How does a nanobody grip a stretch of helices where greasy methionine, leucine, valine and isoleucine side chains lie among charged and polar ones? Burying the first kind sheds water, while burying the second costs energy unless they find partners. The target here is a phage tail assembly chaperone from Hydrogenophaga sp.

Target sequence: MFNLTPSPTFRAQVPLSVPGSAKPLEVVFVFRHKTRSAMEKWLTRFVSGPSAEVLGEVIEGWELKRDGEAVEYSHTALAELCESYTPAMGEISDAYILEITRAKRKN

Starting nanobody: QVQLVESGGGLVQPGRSLRLSCAASGYNLAKGITAWYRQAPGKQRELVASISAPGITIYADSVKGRFTISRDNGKNTVYLQMNSLKPEDTAVYYCNVINYDYWGQGTQVTVSS

All structures and binding changes here are computed, not observed. Numbering runs sequentially along each chain, without an antibody scheme. Each variant changes the binder and is compared with the parent, the best design so far.

## Variant 1

Should p.Pro54Leu with p.Asn99Phe go into affinity maturation?

Prediction: No, the pair seems to undermine binding. In CDR2, Leu54 trades the target's Ile97 for Met39 and Thr101. In CDR3, Phe99 gains the target's Pro50 but cannot keep asparagine's hydrogen bond to Ser93. Either change could be responsible.

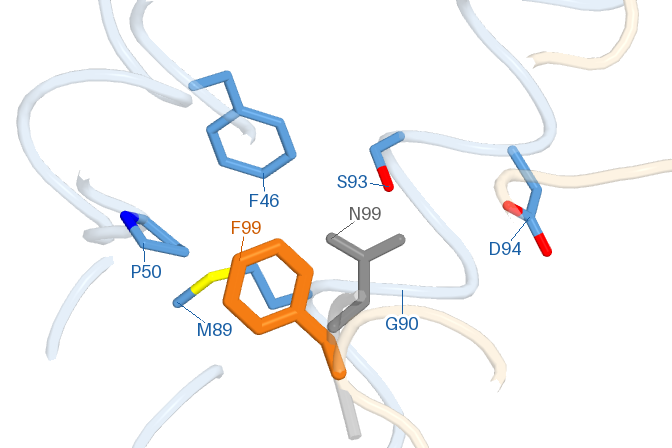
The p.Asn99Phe change (old side chain gray, new orange) beside the target's Phe46, Pro50, Met89, Gly90 and Ser93 (blue). The close-ups each come from a single predicted structure, whose polar contacts are dashed; a bond that most other predictions lack is treated as absent in the text.

## Variant 2

Should p.Gly32Asp with p.Ser52Thr bind worse than the parent?

Prediction: Yes, worse. Thr52 adds packing on the target's Leu43 and Ile97, but CDR3 loses contacts with Phe46 and Gly90. Asp32, in CDR1, grazes the target's Asp94 as glycine did, and the like charges may repel.

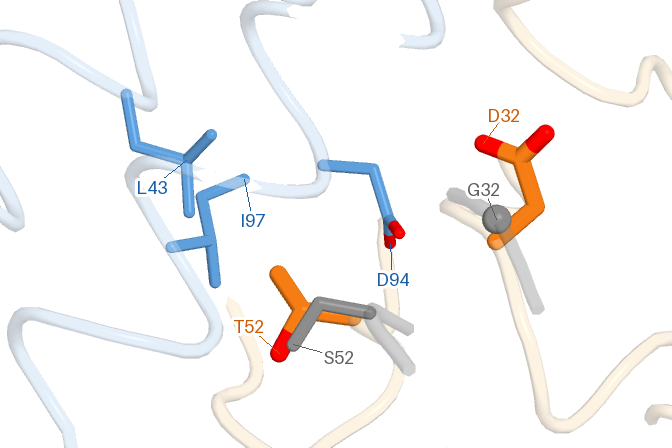
The p.Gly32Asp and p.Ser52Thr changes with the target's Leu43, Asp94 and Ile97.

## Variant 3

Is p.Ile56Leu harmful or helpful?

Prediction: Neither, apparently, so the parent stays. Leucine settles on the target's Met39, Glu40 and Leu43, where isoleucine made only glancing contact. CDR3's loss of Phe46 and Gly90 contacts on the target may offset this.

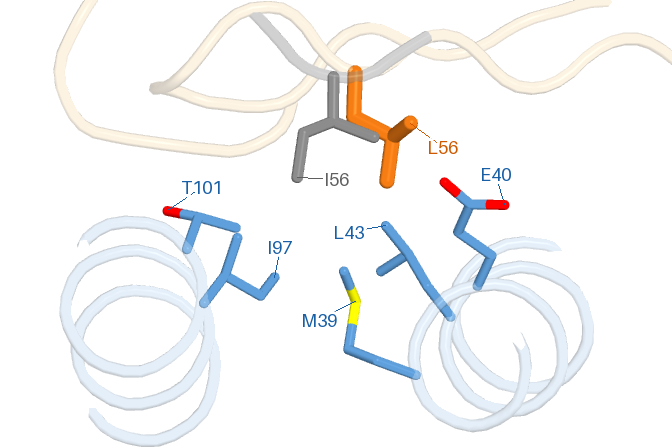
The p.Ile56Leu change with the target's Met39, Glu40 and Leu43.

## Variant 4

Is p.Lys31Leu with p.Ile98Val bad news for binding?

Prediction: Yes, bad news. Position 31 only brushes the target's Asp94 either way, though it loses a complementary charge. Ile98 rests on the target's Val47 and Pro50, whereas the shorter valine scarcely reaches Pro50. Both losses may matter.

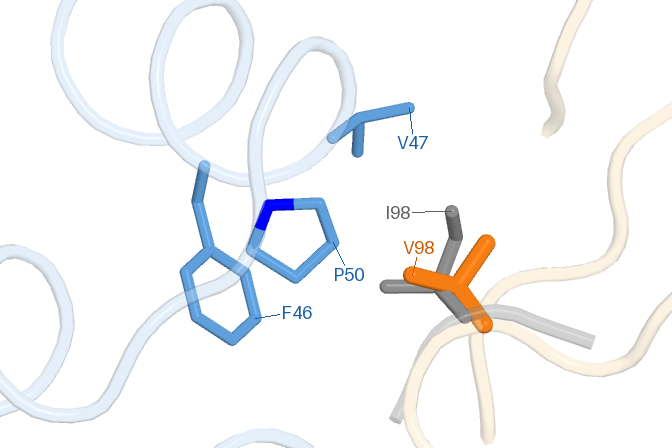
The p.Ile98Val change with the target's Phe46, Val47 and Pro50.

## Variant 5

Would p.Pro54Glu with p.Ile58Ala help or hurt the interaction?

Prediction: Hurt, badly. No reliable bound arrangement emerges. In the parent, Pro54 lies against the target's Ile97, and Ile58 against Leu43 and Thr44. Adding charge at one nonpolar contact while trimming another plausibly unseats CDR2.

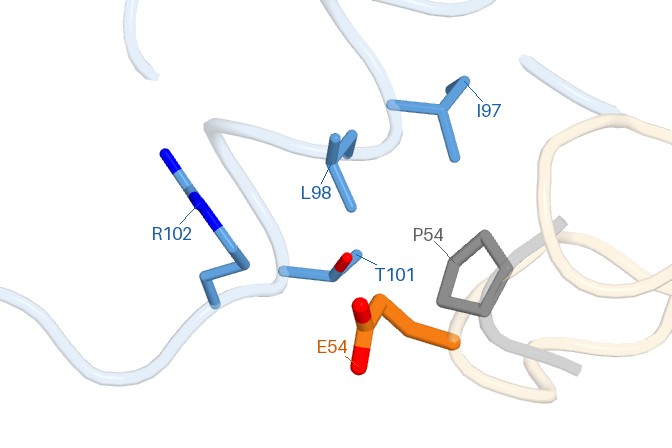
The p.Pro54Glu change with the target's Ile97, Leu98, Thr101 and Arg102.

## Variant 6

Does p.Asn99Met give better affinity than the parent?

Prediction: No, about equal, and it is not kept. Methionine retains the target's Phe46, Met89 and Gly90 and adds Pro50, perhaps compensating for the lost hydrogen bond to Ser93.

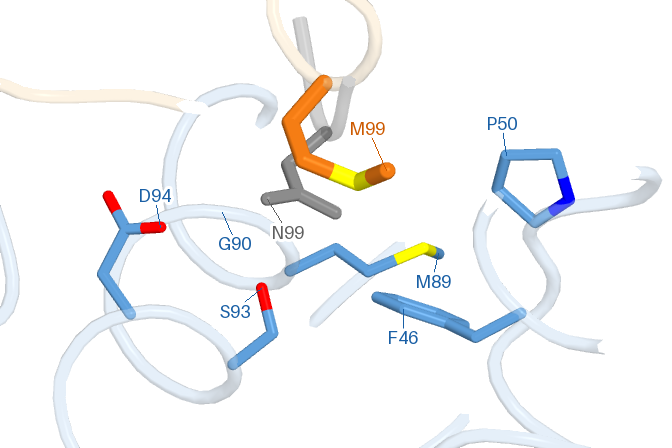
The p.Asn99Met change with the target's Phe46, Pro50, Met89, Gly90 and Ser93.

## Variant 7

Should p.Asn99Tyr go into affinity maturation?

Prediction: Optional, as binding seems unaffected, and the parent stays. Of asparagine's target partners, tyrosine keeps only Gly90, while the binder's Ser50 picks up the target's Val47. The Ser93 hydrogen bond again looks dispensable.

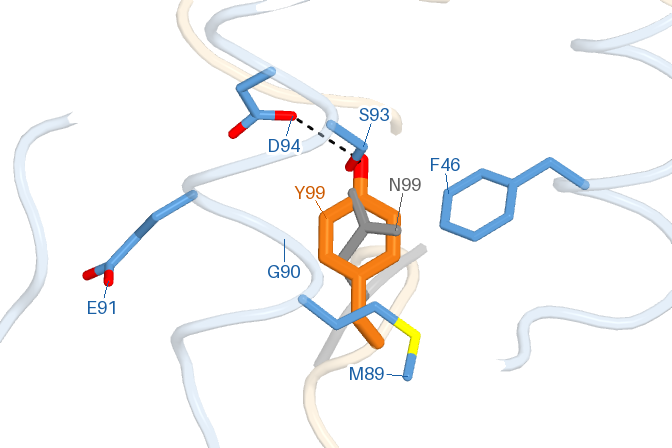
The p.Asn99Tyr change with the target's Phe46, Met89, Gly90 and Ser93.

## Variant 8

Should p.Ile58Arg bind worse than the parent?

Prediction: Yes, far worse. The complex no longer has a dependable pose. A long, charged side chain probably cannot replace isoleucine's compact fit against the target's Leu43 and Thr44, even with Glu40 nearby.

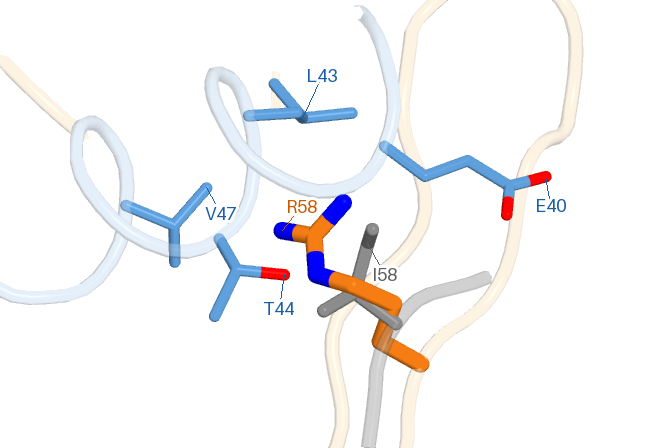
The p.Ile58Arg change with the target's Glu40, Leu43, Thr44 and Val47.

## Variant 9

Is p.Ile58Met harmful or helpful?

Prediction: Harmful, apparently. Methionine leaves the target's Leu43 and Thr44 for Val47 and Ser48, and the binder's framework Leu47 loses its hold on Val47. Despite gains elsewhere, this suggests that position 58 needs isoleucine's branched shape as well as its greasiness.

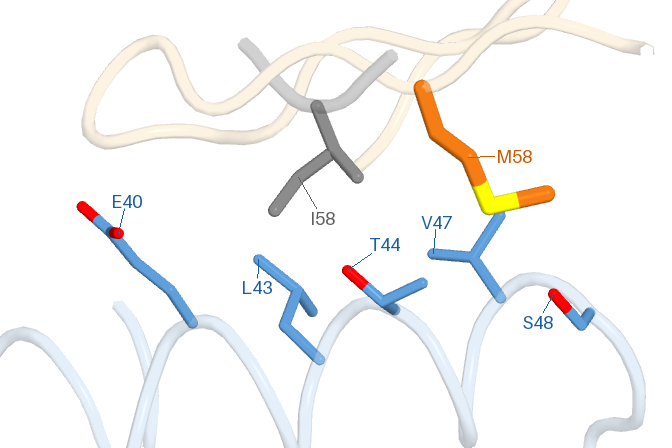
The p.Ile58Met change with the target's Leu43, Thr44, Val47 and Ser48.

## Variant 10

Is p.Ile98Met with p.Tyr100Phe bad news for binding?

Prediction: No, good news, and this becomes the parent. Met98 keeps the target's Pro50 and exchanges Val47 for Phe46, an aromatic ring of the kind methionine packs well against. Phe100 gives up tyrosine's contacts with the target's Pro87 and Gly90 and just skims Thr86. Neither change is tested alone, so the credit is shared.

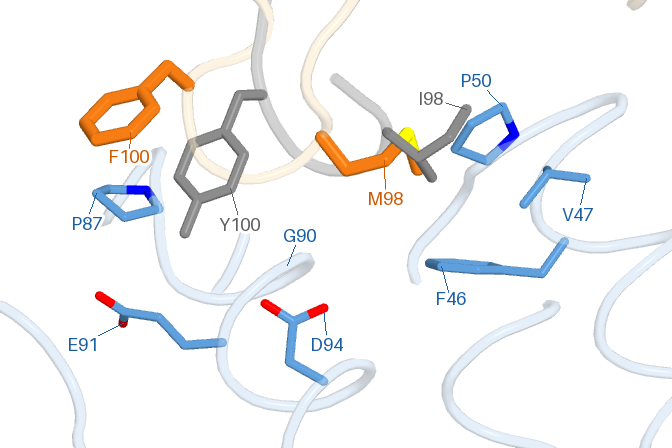
The p.Ile98Met and p.Tyr100Phe changes with the target's Phe46, Val47, Pro50, Pro87 and Gly90.

## Variant 11

Would p.Lys31Glu with p.Asp101Met help or hurt?

Prediction: Hurt. Met101 firms up aspartate's faint contact with the target's Thr86, and Asn99 gains a hydrogen bond to Ser93, but Met98 loses the target's Pro50. Glu31 also puts negative charge near the target's Asp94, a possible penalty although they hardly meet.

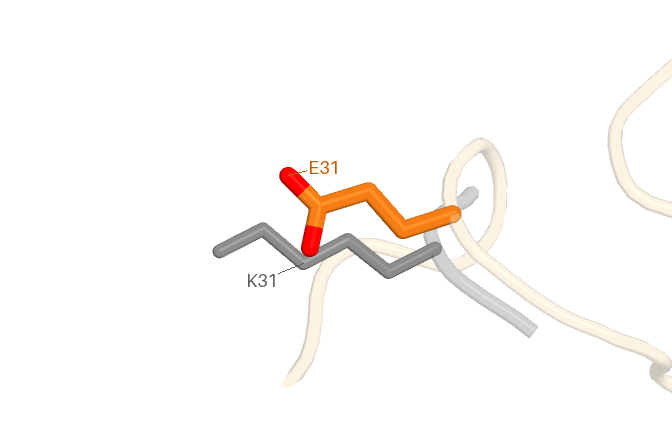
The p.Lys31Glu change, with no target residue close enough to draw.

## Variant 12

Does p.Ser52Ala give better affinity than the parent?

Prediction: Yes, better, and it is carried forward. Serine only brushes the target's Ile97, and alanine brushes Leu43 too. Removing a hydroxyl beside these nonpolar residues may ease burial. Contacts also shift elsewhere: the binder's Tyr27 gains a hydrogen bond to the target's Asp94 and Met98 reaches Val47, while Pro54 leaves Ile97.

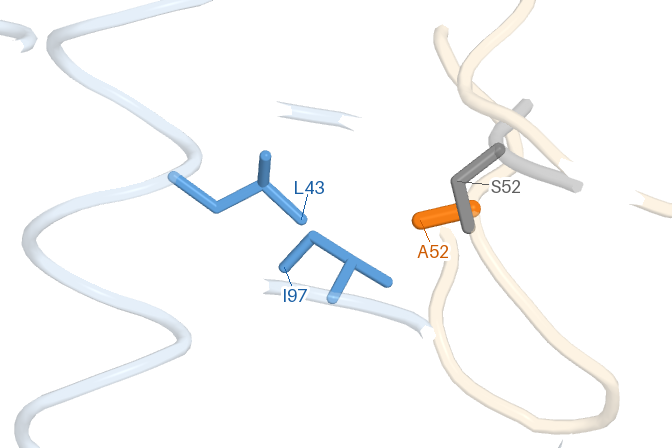
The p.Ser52Ala change with the target's Leu43 and Ile97.

## Variant 13

Should p.Tyr27Thr with p.Gly55Glu go into affinity maturation?

Prediction: Yes, the pair seems to boost binding, and both enter the parent. Tyr27's hydrogen bond to the target's Asp94 disappears, as does Gly55's backbone bond to Arg36, and neither replacement makes a lasting contact. The binder's Pro54 and Ile56 gain the target's Thr101 and Met39, respectively, but the contacts do not fully explain the result.

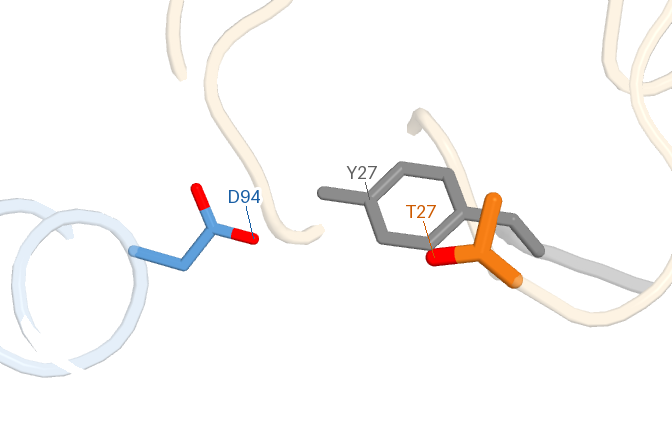
The p.Tyr27Thr change with the target's Asp94.

## Variant 14

Should p.Asn99Ser bind worse than the parent?

Prediction: Yes, far worse. By now Asn99 only grazes the target's Thr86 and Pro87, and serine grazes Pro87 and Gly90. The losses lie elsewhere: the binder's Ile33 leaves the target's Leu43 and Ile97, and Met98 leaves Phe46. Since larger residues were tolerated in an earlier parent, serine may be too small to support the loop.

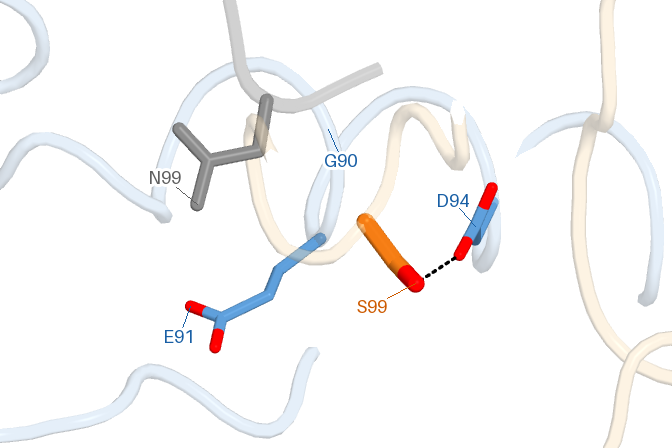
The p.Asn99Ser change with the target's Gly90, Glu91 and Asp94, the old binder laid onto the new pose.

## Variant 15

Is p.Ser50Trp with p.Ile56Val harmful or helpful?

Prediction: Very harmful, apparently. No trustworthy pose remains. The parent's Ser50 sits against the target's Val47, where tryptophan may find no room, and valine shortens the side chain that reaches the target's Met39. Their effects cannot be separated.

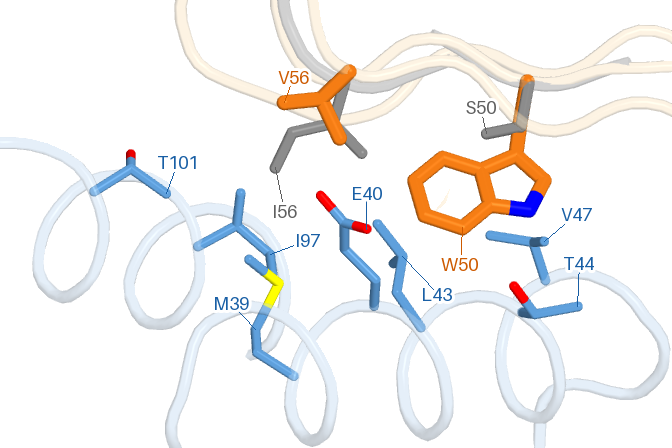
The p.Ser50Trp and p.Ile56Val changes with the target's Met39, Leu43 and Val47, the variant laid onto the parent's pose.

## Variant 16

Is p.Ile56Leu with p.Met98Val bad news for binding?

Prediction: Yes, very bad news. Leu56 extends from the target's Met39 to Glu40 and Leu43. Val98 keeps the target's Val47 but loses Phe46 and a backbone hydrogen bond with Gly90. The binder shifts, and its Ile33 loses a backbone bond to Asp94. Leu56 alone was neutral in an earlier parent, making valine the likelier cause.

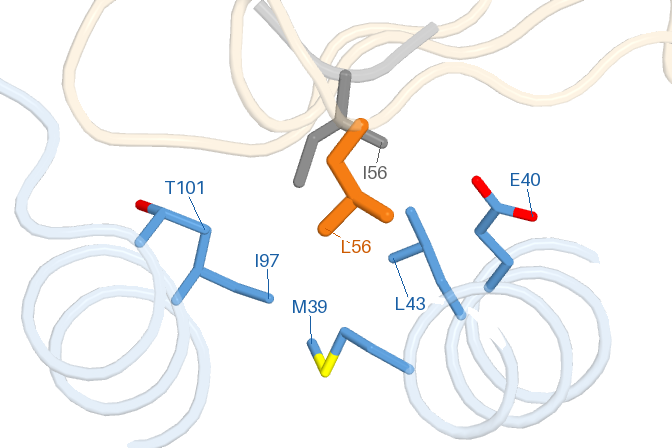
The p.Ile56Leu change with the target's Met39, Glu40 and Leu43.

## What this target wants

The best design is variant 13, carrying p.Tyr27Thr, p.Ser52Ala, p.Gly55Glu, p.Ile98Met and p.Tyr100Phe. It is predicted to bind far better than the start, with a confidently modelled interface.

Final sequence: QVQLVESGGGLVQPGRSLRLSCAASGTNLAKGITAWYRQAPGKQRELVASIAAPEITIYADSVKGRFTISRDNGKNTVYLQMNSLKPEDTAVYYCNVMNFDYWGQGTQVTVSS

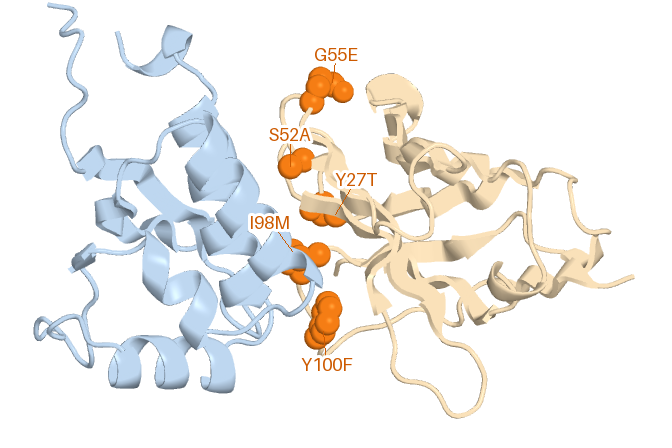
The final complex, target pale blue and binder pale orange, with side chains that differ from the start as orange spheres.

The predictions favor nonpolar packing secured by hydrogen bonds to backbone. The binder's Ile33 covers the target's Leu43, Ser93 and Ile97 and makes a backbone bond to Asp94. Met98 spans the target's Phe46 and Val47 and bonds with Gly90, backbone to backbone. The target's Val47 also meets the binder's Leu47 and Ser50, and its backbone bonds to Tyr37. The binder's Pro54, Ile56, Phe100 and Asp101 rest on the target's Thr101, Met39, Pro50 and Thr86, respectively.

In the binder, the predictions favor branched isoleucine at 58 against the target's Leu43 and Thr44, small nonpolar alanine at 52, and a long hydrophobic side chain at 98. They argue against arginine or methionine at 58 and serine at 99. Less certainly, because these come only in pairs, they disfavor valine at 98, bulk at 50, replacing Pro54, and acidic residues at 31 or 32 near the target's Asp94.